# Substitutions in a minibinder against a PadR family regulator

The target is a PadR family DNA-binding transcriptional regulator from Ferrithrix thermotolerans.

Target sequence: MVGEYGTGRGGHRGGGRGVVRYVEASVLLLLAERPAHGYELNERLREVFPVPEQLPDVSTIYRALAYLEAQGAVHSTWTAGDGAGRKVHELTEVGRDLLSFWAARFQEEQTGLVRFLEHFERLMPPS

Starting binder sequence: SAAEILSKLESIVLEKAATSSSKEVLKDLYNVLRDADVSDDEAQRLFTKAAEFYRKIKKKLSQ

In silico complex, binder last:
Amino acid sequence: MVGEYGTGRGGHRGGGRGVVRYVEASVLLLLAERPAHGYELNERLREVFPVPEQLPDVSTIYRALAYLEAQGAVHSTWTAGDGAGRKVHELTEVGRDLLSFWAARFQEEQTGLVRFLEHFERLMPPS
Amino acid sequence: SAAEILSKLESIVLEKAATSSSKEVLKDLYNVLRDADVSDDEAQRLFTKAAEFYRKIKKKLSQ
């Protein structure tokens, strides 16, 4: 929903709905590699984010984690220390399923773009 | 509608959870949603609900 997640937040940062799905998919992908704290995901996101010119701010990443946790795709545990702990996030089985959903979606988009460019090149071959 | 699409997804899960691989079941769920006239947000919500249902069923079958 509205803002990134449809709960009346007003949306202070980030792009539209397309960027939100990229954030969620990227978070799922990074967690599939290994469990992580939110700040680690913020640093690592640059490596996988499909649209690097639209990198989200850190608050968007934390909102995506909260949404994914509420959906059962992410499980979070506190790592106790001498102060307030940090959450470590990891994928659930549902989270791995959702990652596969987004991978399939992106594959179809890539296939469509390839088909488009093949038509373009037939009409406008490189010299 | 969303309710009709979810019912179809759940029917696929019930039909195939015991006999098909996770990859096959998830692909069938994806294909229904790809062909449905729903937004990406709604497709994600419906997929996640169906996947959760699927994982509950798989857990019961493993008992």
């Amino acid at each position: 929903m509205v803002g990134e997640y449809g709960t009346g937040r007003g949306g202070h940062r980030g792009g539209g709905r397309g960027v939100v799905r990229y954030v969620e998919a990227s978070v799922l992908l990074l967690l599939a590699e290994r469990p992580a704290h939110g700040y680690e995901l913020n640093e690592r996101l640059r490596e996988v984010f499909p649209v690097p010119e639209q990198l989200p701010d850190v608050s968007t990443i934390y909102r995506a984690l909260a949404y994914l946790e509420a959906q059962g795709a992410v499980h979070s545990t506190w790592t106790a220390g001498d102060g307030a702990g940090r959450k470590v996030h990891e994928l659930t089985e549902v989270g791995r399923d959702l990652l596969s959903f987004w991978a399939a979606r992106f594959q179809e988009e890539q296939t469509g773009l390839v088909r488009f460019l093949e038509h373009f090149e037939r009409l406008m071959p490189p010299s | 509608s969303a309710a009709e699409i979810l019912s179809k997804l759940e029917s696929i899960v019930l039909e195939k959870a015991a006999t098909s691989s996770s990859k096959e079941v998830l692909k069938d769920l994806y294909n229904v949603l790809r062909d449905a006239d729903v937004s990406d947000d709604e497709a994600q919500r419906l997929f996640t609900k169906a996947a959760e249902f699927y994982r509950k069923i798989k857990k019961k079958l493993s008992q």

All structures and binding outcomes here are computed predictions, untested by experiment.

## Helix 2, the loop and the start of helix 3

Variant 1 is p.Leu33Met + p.Ser39Thr. Binder Leu33 rests against target Phe101, while Ser39, in the binder's loop, grazes target Arg17. Predicted binding is essentially unchanged, and the starting design remains the parent sequence. Met33 keeps the Phe101 contact and Thr39 finds no steady partner, consistent with a conservative exchange.

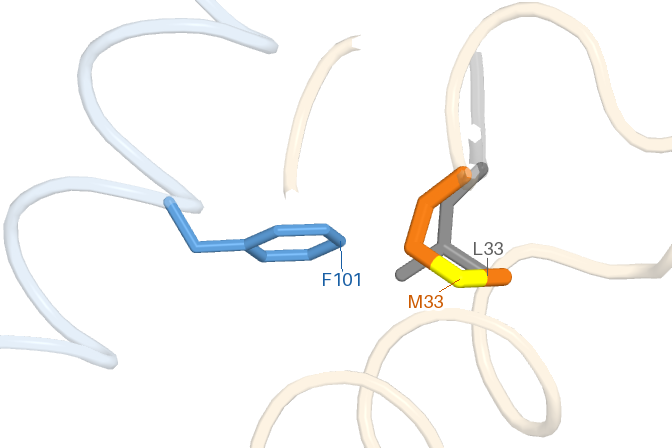
The p.Leu33Met substitution beside target Phe101, with the old side chain gray, the new one orange and the target blue. Each close-up shows one of several predicted models, with close polar atoms joined by dashes; the discussion ignores those that don't recur across predictions.

Variant 2, p.Asp41Met + p.Arg45Ser, replaces helix 3 residues that only brush target Arg17 and Tyr67, respectively. It is predicted to bind better and becomes the parent sequence. Met41 lies against target Val20 and Tyr67, while Ser45 skims target Gln71. The added nonpolar packing may explain the gain, though neither substitution is tested alone.

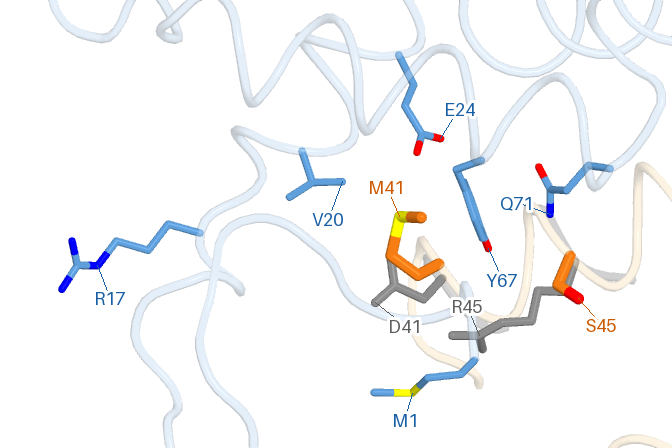
The p.Asp41Met + p.Arg45Ser pair with target Arg17, Val20, Tyr67 and Gln71.

Variant 3, p.Leu26Lys, changes a helix 2 leucine that leans on target Asp97. The modelled interaction gets much weaker. Lys26 forms a salt bridge with Asp97, but binder Ala51 loses its contact there. The ion pair may not repay the cost of partly burying a charge.

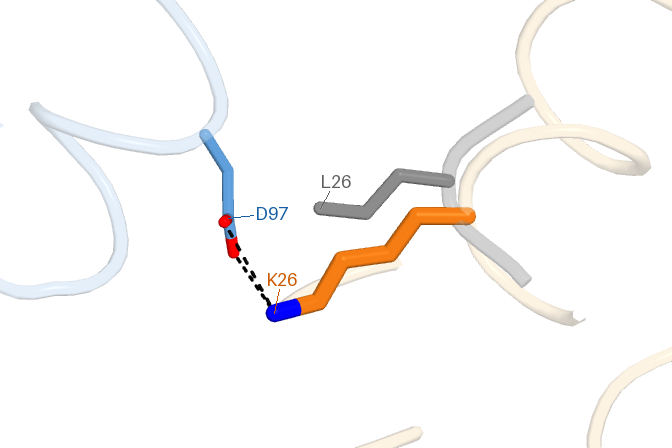
The p.Leu26Lys substitution beside target Asp97.

Variant 4 is p.Tyr30Arg + p.Ala43Asp. Binder Tyr30 covers target Phe101, Ala104, Arg105 and Glu108, hydrogen bonding to Glu108 and the Arg105 backbone; binder Ala43 just reaches Phe101 and Arg105. Predicted binding is far worse. No reliable bound arrangement emerges, so contacts cannot explain why, but losing a ring and placing charges near Phe101 are plausible costs.

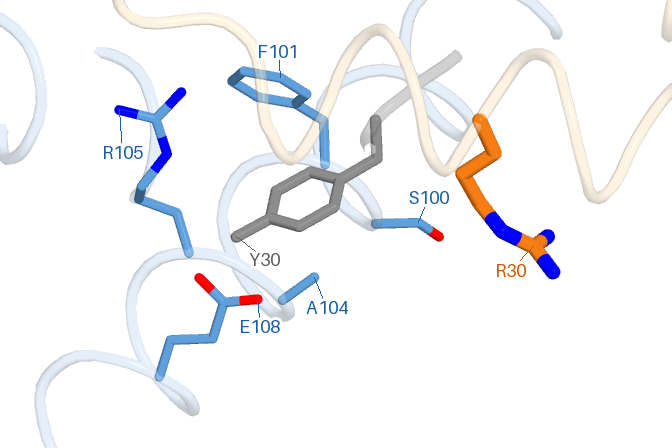
The p.Tyr30Arg substitution overlaid on the parent's pose, with target Phe101, Ala104, Arg105 and Glu108.

## Along the binder's two contacting helices

Variant 5, p.Glu52Leu, replaces a glutamate in marginal contact with target Gln71 and Val94. The modelled interaction gets stronger, and the substitution is carried forward. Leu52 settles against Val94, whose nonpolar side chain probably suits leucine better than a carboxylate.

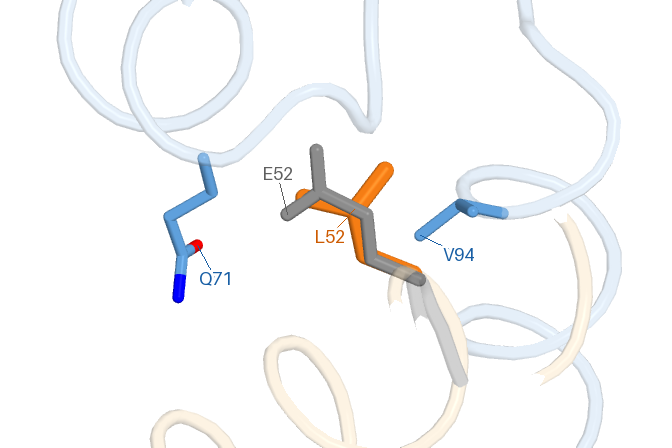
The p.Glu52Leu substitution near target Gln71 and Val94.

Variant 6, p.Leu26Phe + p.Tyr30Phe, alters the leucine on target Asp97 and the tyrosine spanning target Phe101, Ala104, Arg105 and Glu108. It is predicted to bind better, so both substitutions enter the parent sequence. The rings keep those packing partners, and binder Leu33 regains target Phe101 and adds a backbone hydrogen bond with Arg105. The tyrosine's hydrogen bonds appear dispensable, although either substitution could supply the gain.

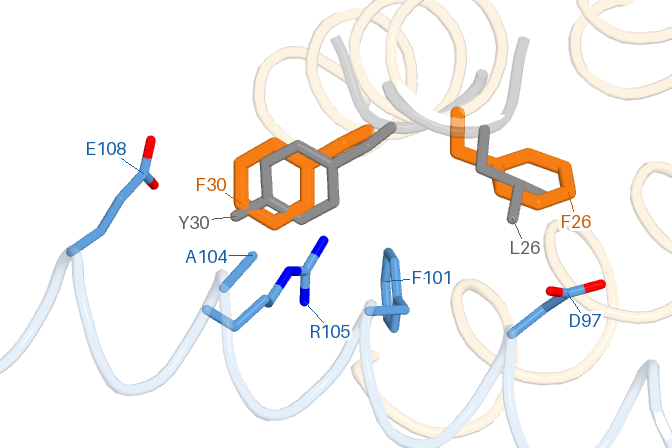
The p.Leu26Phe + p.Tyr30Phe pair with target Asp97, Phe101, Ala104, Arg105 and Glu108.

Variant 7 is p.Met41Asp + p.Leu52Ala. Binder Met41 now touches target Val20, Arg21, Glu24 and Trp102, and binder Leu52 touches target Val94. The modelled interaction weakens. Asp41 trades that packing for a hydrogen bond to target Tyr67, and Ala52 scarcely reaches Val94, suggesting that nonpolar bulk matters at one or both sites.

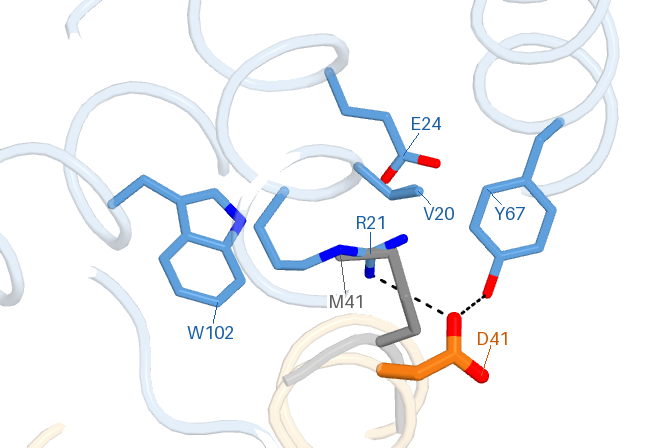
The p.Met41Asp substitution among target Val20, Arg21, Glu24, Tyr67 and Trp102.

Variant 8, p.Phe30Tyr + p.Phe47Ile, changes two binder rings that meet target Phe101; Phe47 also covers target Asp97 and Leu98. It is predicted to bind worse. Ile47 retains only Phe101, while Tyr30 shifts toward target Ser100, leaving Arg105 and Glu108. Lost coverage at either position could be responsible.

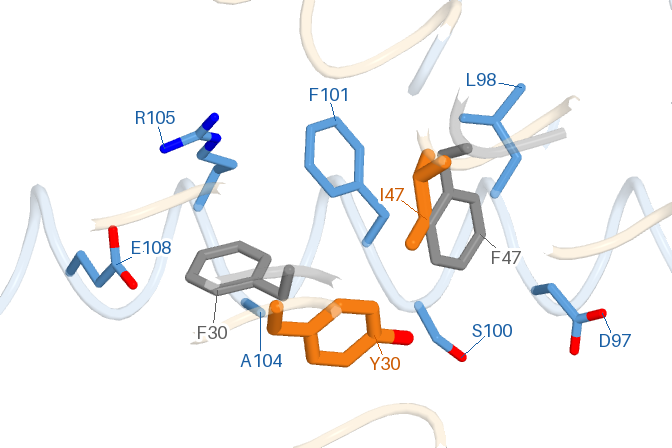
The p.Phe30Tyr + p.Phe47Ile pair with target Asp97, Leu98, Ser100, Phe101 and Arg105.

Variant 9 is p.Phe26Val + p.Ala51Gly. Binder Phe26 sits on target Asp97, and binder Ala51 lightly touches target Val94 and Asp97. Predicted binding is much worse. Val26 still meets Asp97 and Gly51 grazes Val94, so the contacts explain little. Both new residues tend to destabilize helices, which may contribute.

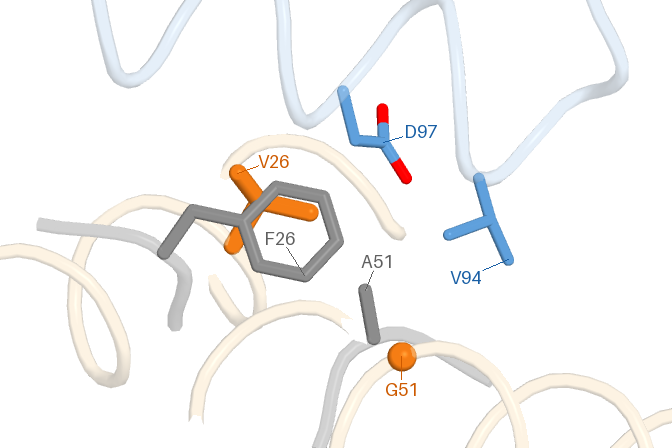
The p.Phe26Val + p.Ala51Gly pair near target Val94 and Asp97.

## The loop and the charged ends of helix 3

Variant 10 is p.Ser39Glu + p.Asp40Ile. Binder Ser39 has no steady partner, while Asp40 touches target Trp102 and forms salt bridges with target Arg21 and Arg105. The modelled interaction stays about level, and the parent sequence stands. Ile40 lies against Trp102 and Arg105, and Glu39 pairs with target Arg17, perhaps offsetting the lost salt bridges.

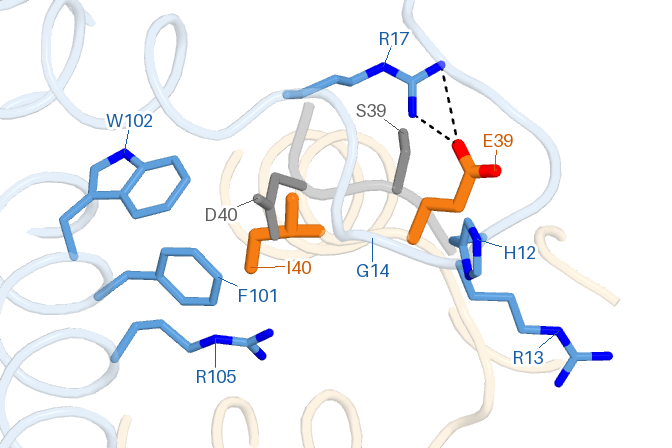
The p.Ser39Glu + p.Asp40Ile pair with target Arg17, Phe101, Trp102 and Arg105.

Variant 11 is p.Leu33Phe + p.Arg55Lys. Binder Leu33 contacts target Phe101 and Arg105, and binder Arg55 forms salt bridges with target Glu93 and Asp97. The variant is predicted to bind worse. Lys55 keeps both bridges, while Phe33 keeps Phe101 but loses the backbone hydrogen bond with Arg105. The bulkier ring or lysine's different geometry may fit less well.

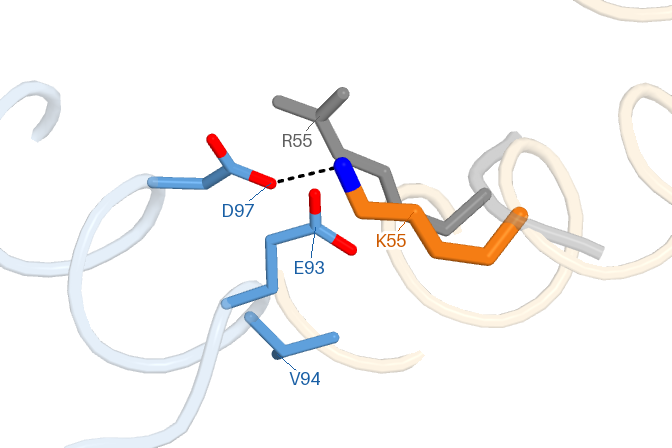
The p.Arg55Lys substitution beside target Glu93, Val94 and Asp97.

Variant 12, p.Ala43Glu + p.Arg55Lys, repeats that arginine replacement and changes the alanine bordering target Phe101 and Arg105. The modelled interaction gets weaker. Glu43 forms a salt bridge with Arg105 as binder Asp40 loses its own, suggesting competition. Lys55 again keeps its bridges; it could contribute to both setbacks, but is never tested alone.

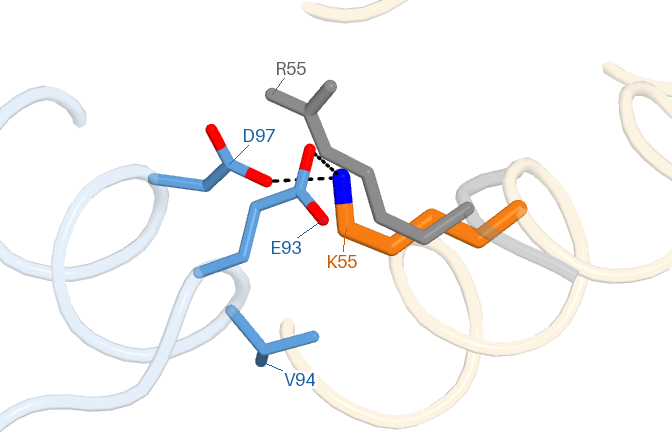
Target Glu93, Val94 and Asp97 around p.Arg55Lys.

## The face of helix 3 and its neighbors

Variant 13, p.Ala51Pro, replaces the alanine that skims target Val94 and Asp97. It is predicted to bind far worse and yields no dependable complex. Proline lacks the backbone hydrogen needed for helical bonding, so it probably distorts helix 3.

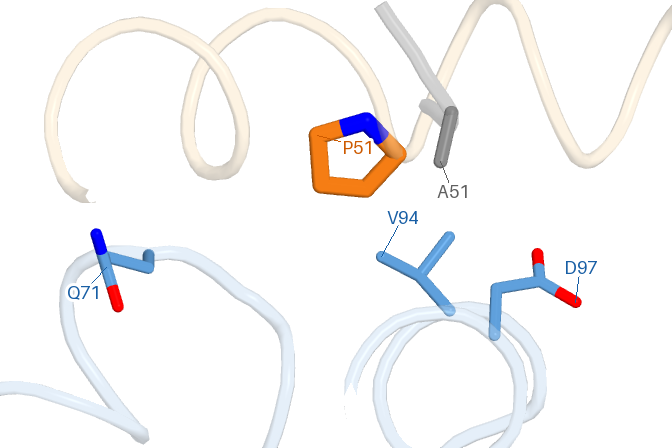
The p.Ala51Pro substitution overlaid on the parent's pose, near target Gln71, Val94 and Asp97.

Variant 14 is p.Gln44Asn + p.Phe47Leu. Binder Gln44 hydrogen bonds to target Glu24, Gln71 and Trp102, and binder Phe47 covers target Asp97, Leu98 and Phe101. The modelled interaction weakens sharply, and the binder's placement becomes uncertain. One or both smaller side chains may fall short of their partners despite similar chemistry.

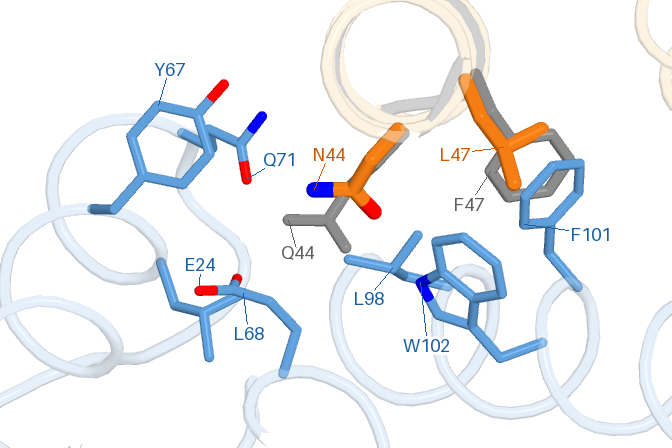
The p.Gln44Asn + p.Phe47Leu pair overlaid on the parent's pose, with target Glu24, Gln71, Leu98, Phe101 and Trp102.

Variant 15, p.Ser39Ile + p.Arg55Tyr, changes the unengaged loop serine and the arginine paired with target Glu93 and Asp97. Predicted binding is about the same, and neither substitution is kept. Ile39 meets target Arg17; Tyr55 lies across target Glu93, Val94 and Asp97, hydrogen bonding to Asp97. These contacts may compensate for the missing salt bridges.

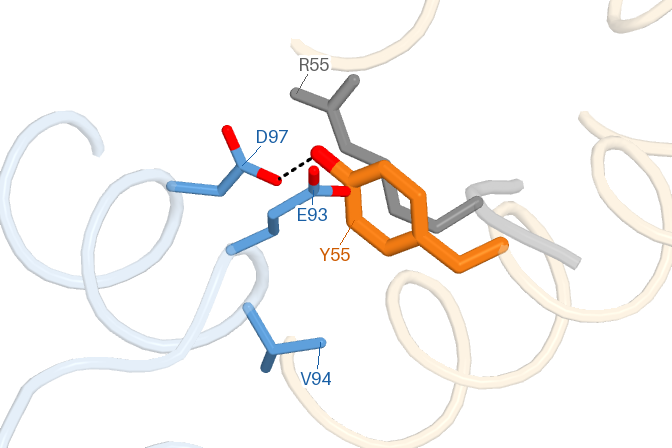
The p.Arg55Tyr substitution beside target Glu93, Val94 and Asp97.

Variant 16, p.Phe26Tyr + p.Asp40Thr, alters the ring on target Asp97 and the aspartate bridging target Arg21 and Arg105. It is predicted to bind much worse, with no trustworthy contacts to inspect. Charge loss alone seems an incomplete explanation, since Ile40 is tolerated alongside Glu39 in variant 10.

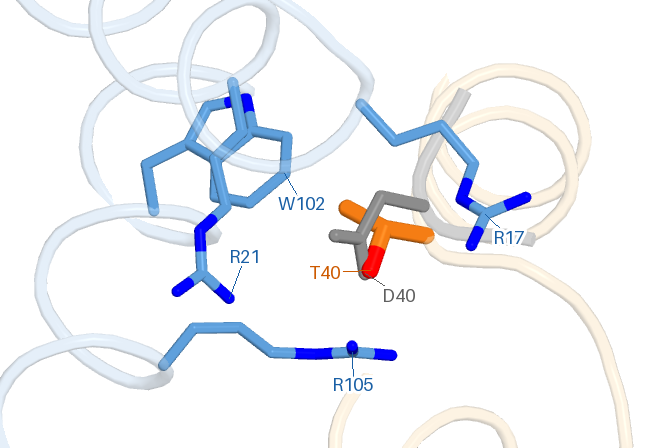
The p.Asp40Thr substitution with target Arg17, Arg21, Trp102 and Arg105.

Variant 17, p.Thr48Phe, replaces a threonine resting on target Gln71. The modelled interaction gets far weaker. Phe48 adds contact with target Val94, but binder Phe30 loses target Arg105 and Glu108. The large ring may wedge the binder out of position.

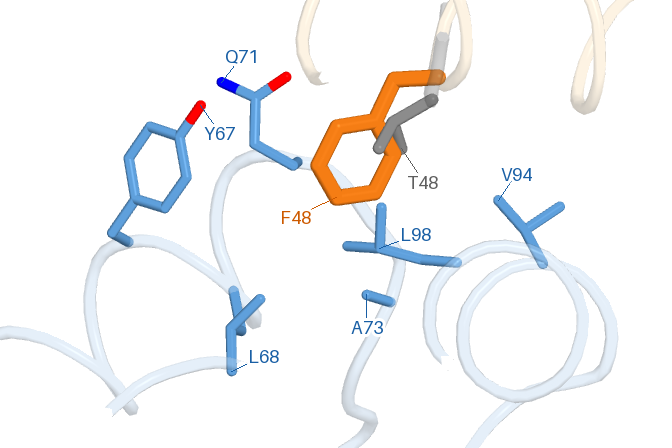
The p.Thr48Phe substitution among target Tyr67, Leu68, Gln71, Val94 and Leu98.

Variant 18 is p.Ser45Ala + p.Phe47Trp. Binder Ser45 brushes target Tyr67 and Gln71, while binder Phe47 covers target Asp97, Leu98 and Phe101. Predicted binding is far worse. Both positions keep their partners, and Trp47 adds a hydrogen bond to the Asp97 backbone. However, binder Leu33 loses target Phe101 and Arg105, suggesting that the larger ring displaces neighbors, though Ala45 may also contribute.

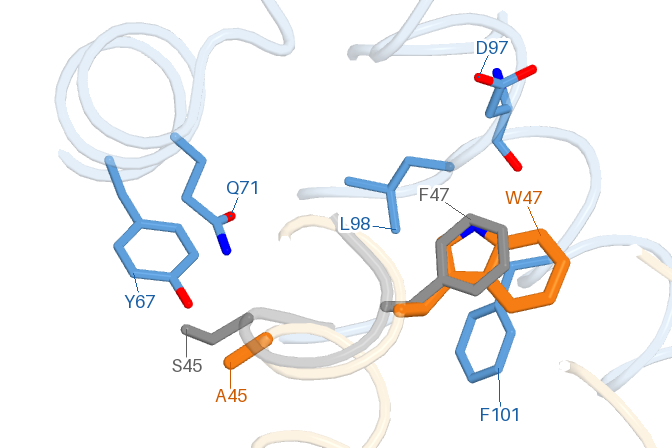
The p.Ser45Ala + p.Phe47Trp pair with target Tyr67, Gln71, Asp97, Leu98 and Phe101.

## The whole interface

The best design is variant 6, carrying p.Leu26Phe + p.Tyr30Phe + p.Asp41Met + p.Arg45Ser + p.Glu52Leu. It is predicted to bind far better than the start, with a confidently modelled interface.

Final binder sequence: SAAEILSKLESIVLEKAATSSSKEVFKDLFNVLRDADVSDMEAQSLFTKAALFYRKIKKKLSQ

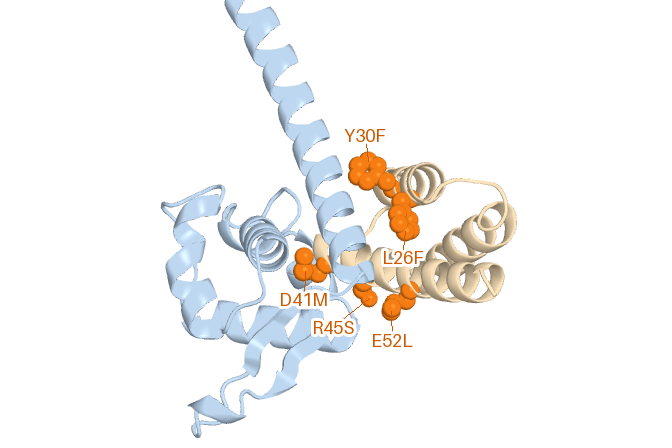
The final complex, with the target pale blue, the binder pale orange and the substituted side chains as orange spheres.

The predictions favor a binder that surrounds target Phe101 with Phe30, Leu33 and Phe47, and sets Phe26 against target Asp97. They also favor nonpolar side chains along helix 3: Leu52 on target Val94 and, with less direct evidence, Met41 near target Val20 and Trp102.

Binder Gln44 supplies hydrogen bonds, while Asp40 and Arg55 complement the target's charges, though both can be exchanged for suitable packing residues when position 39 also changes. The models favor keeping binder Thr48 and Ala51 small. They argue against lysine at 26, a bulky ring at 48 and proline at 51, and, from paired substitutions only, against resizing Phe47 or placing an acid at 43.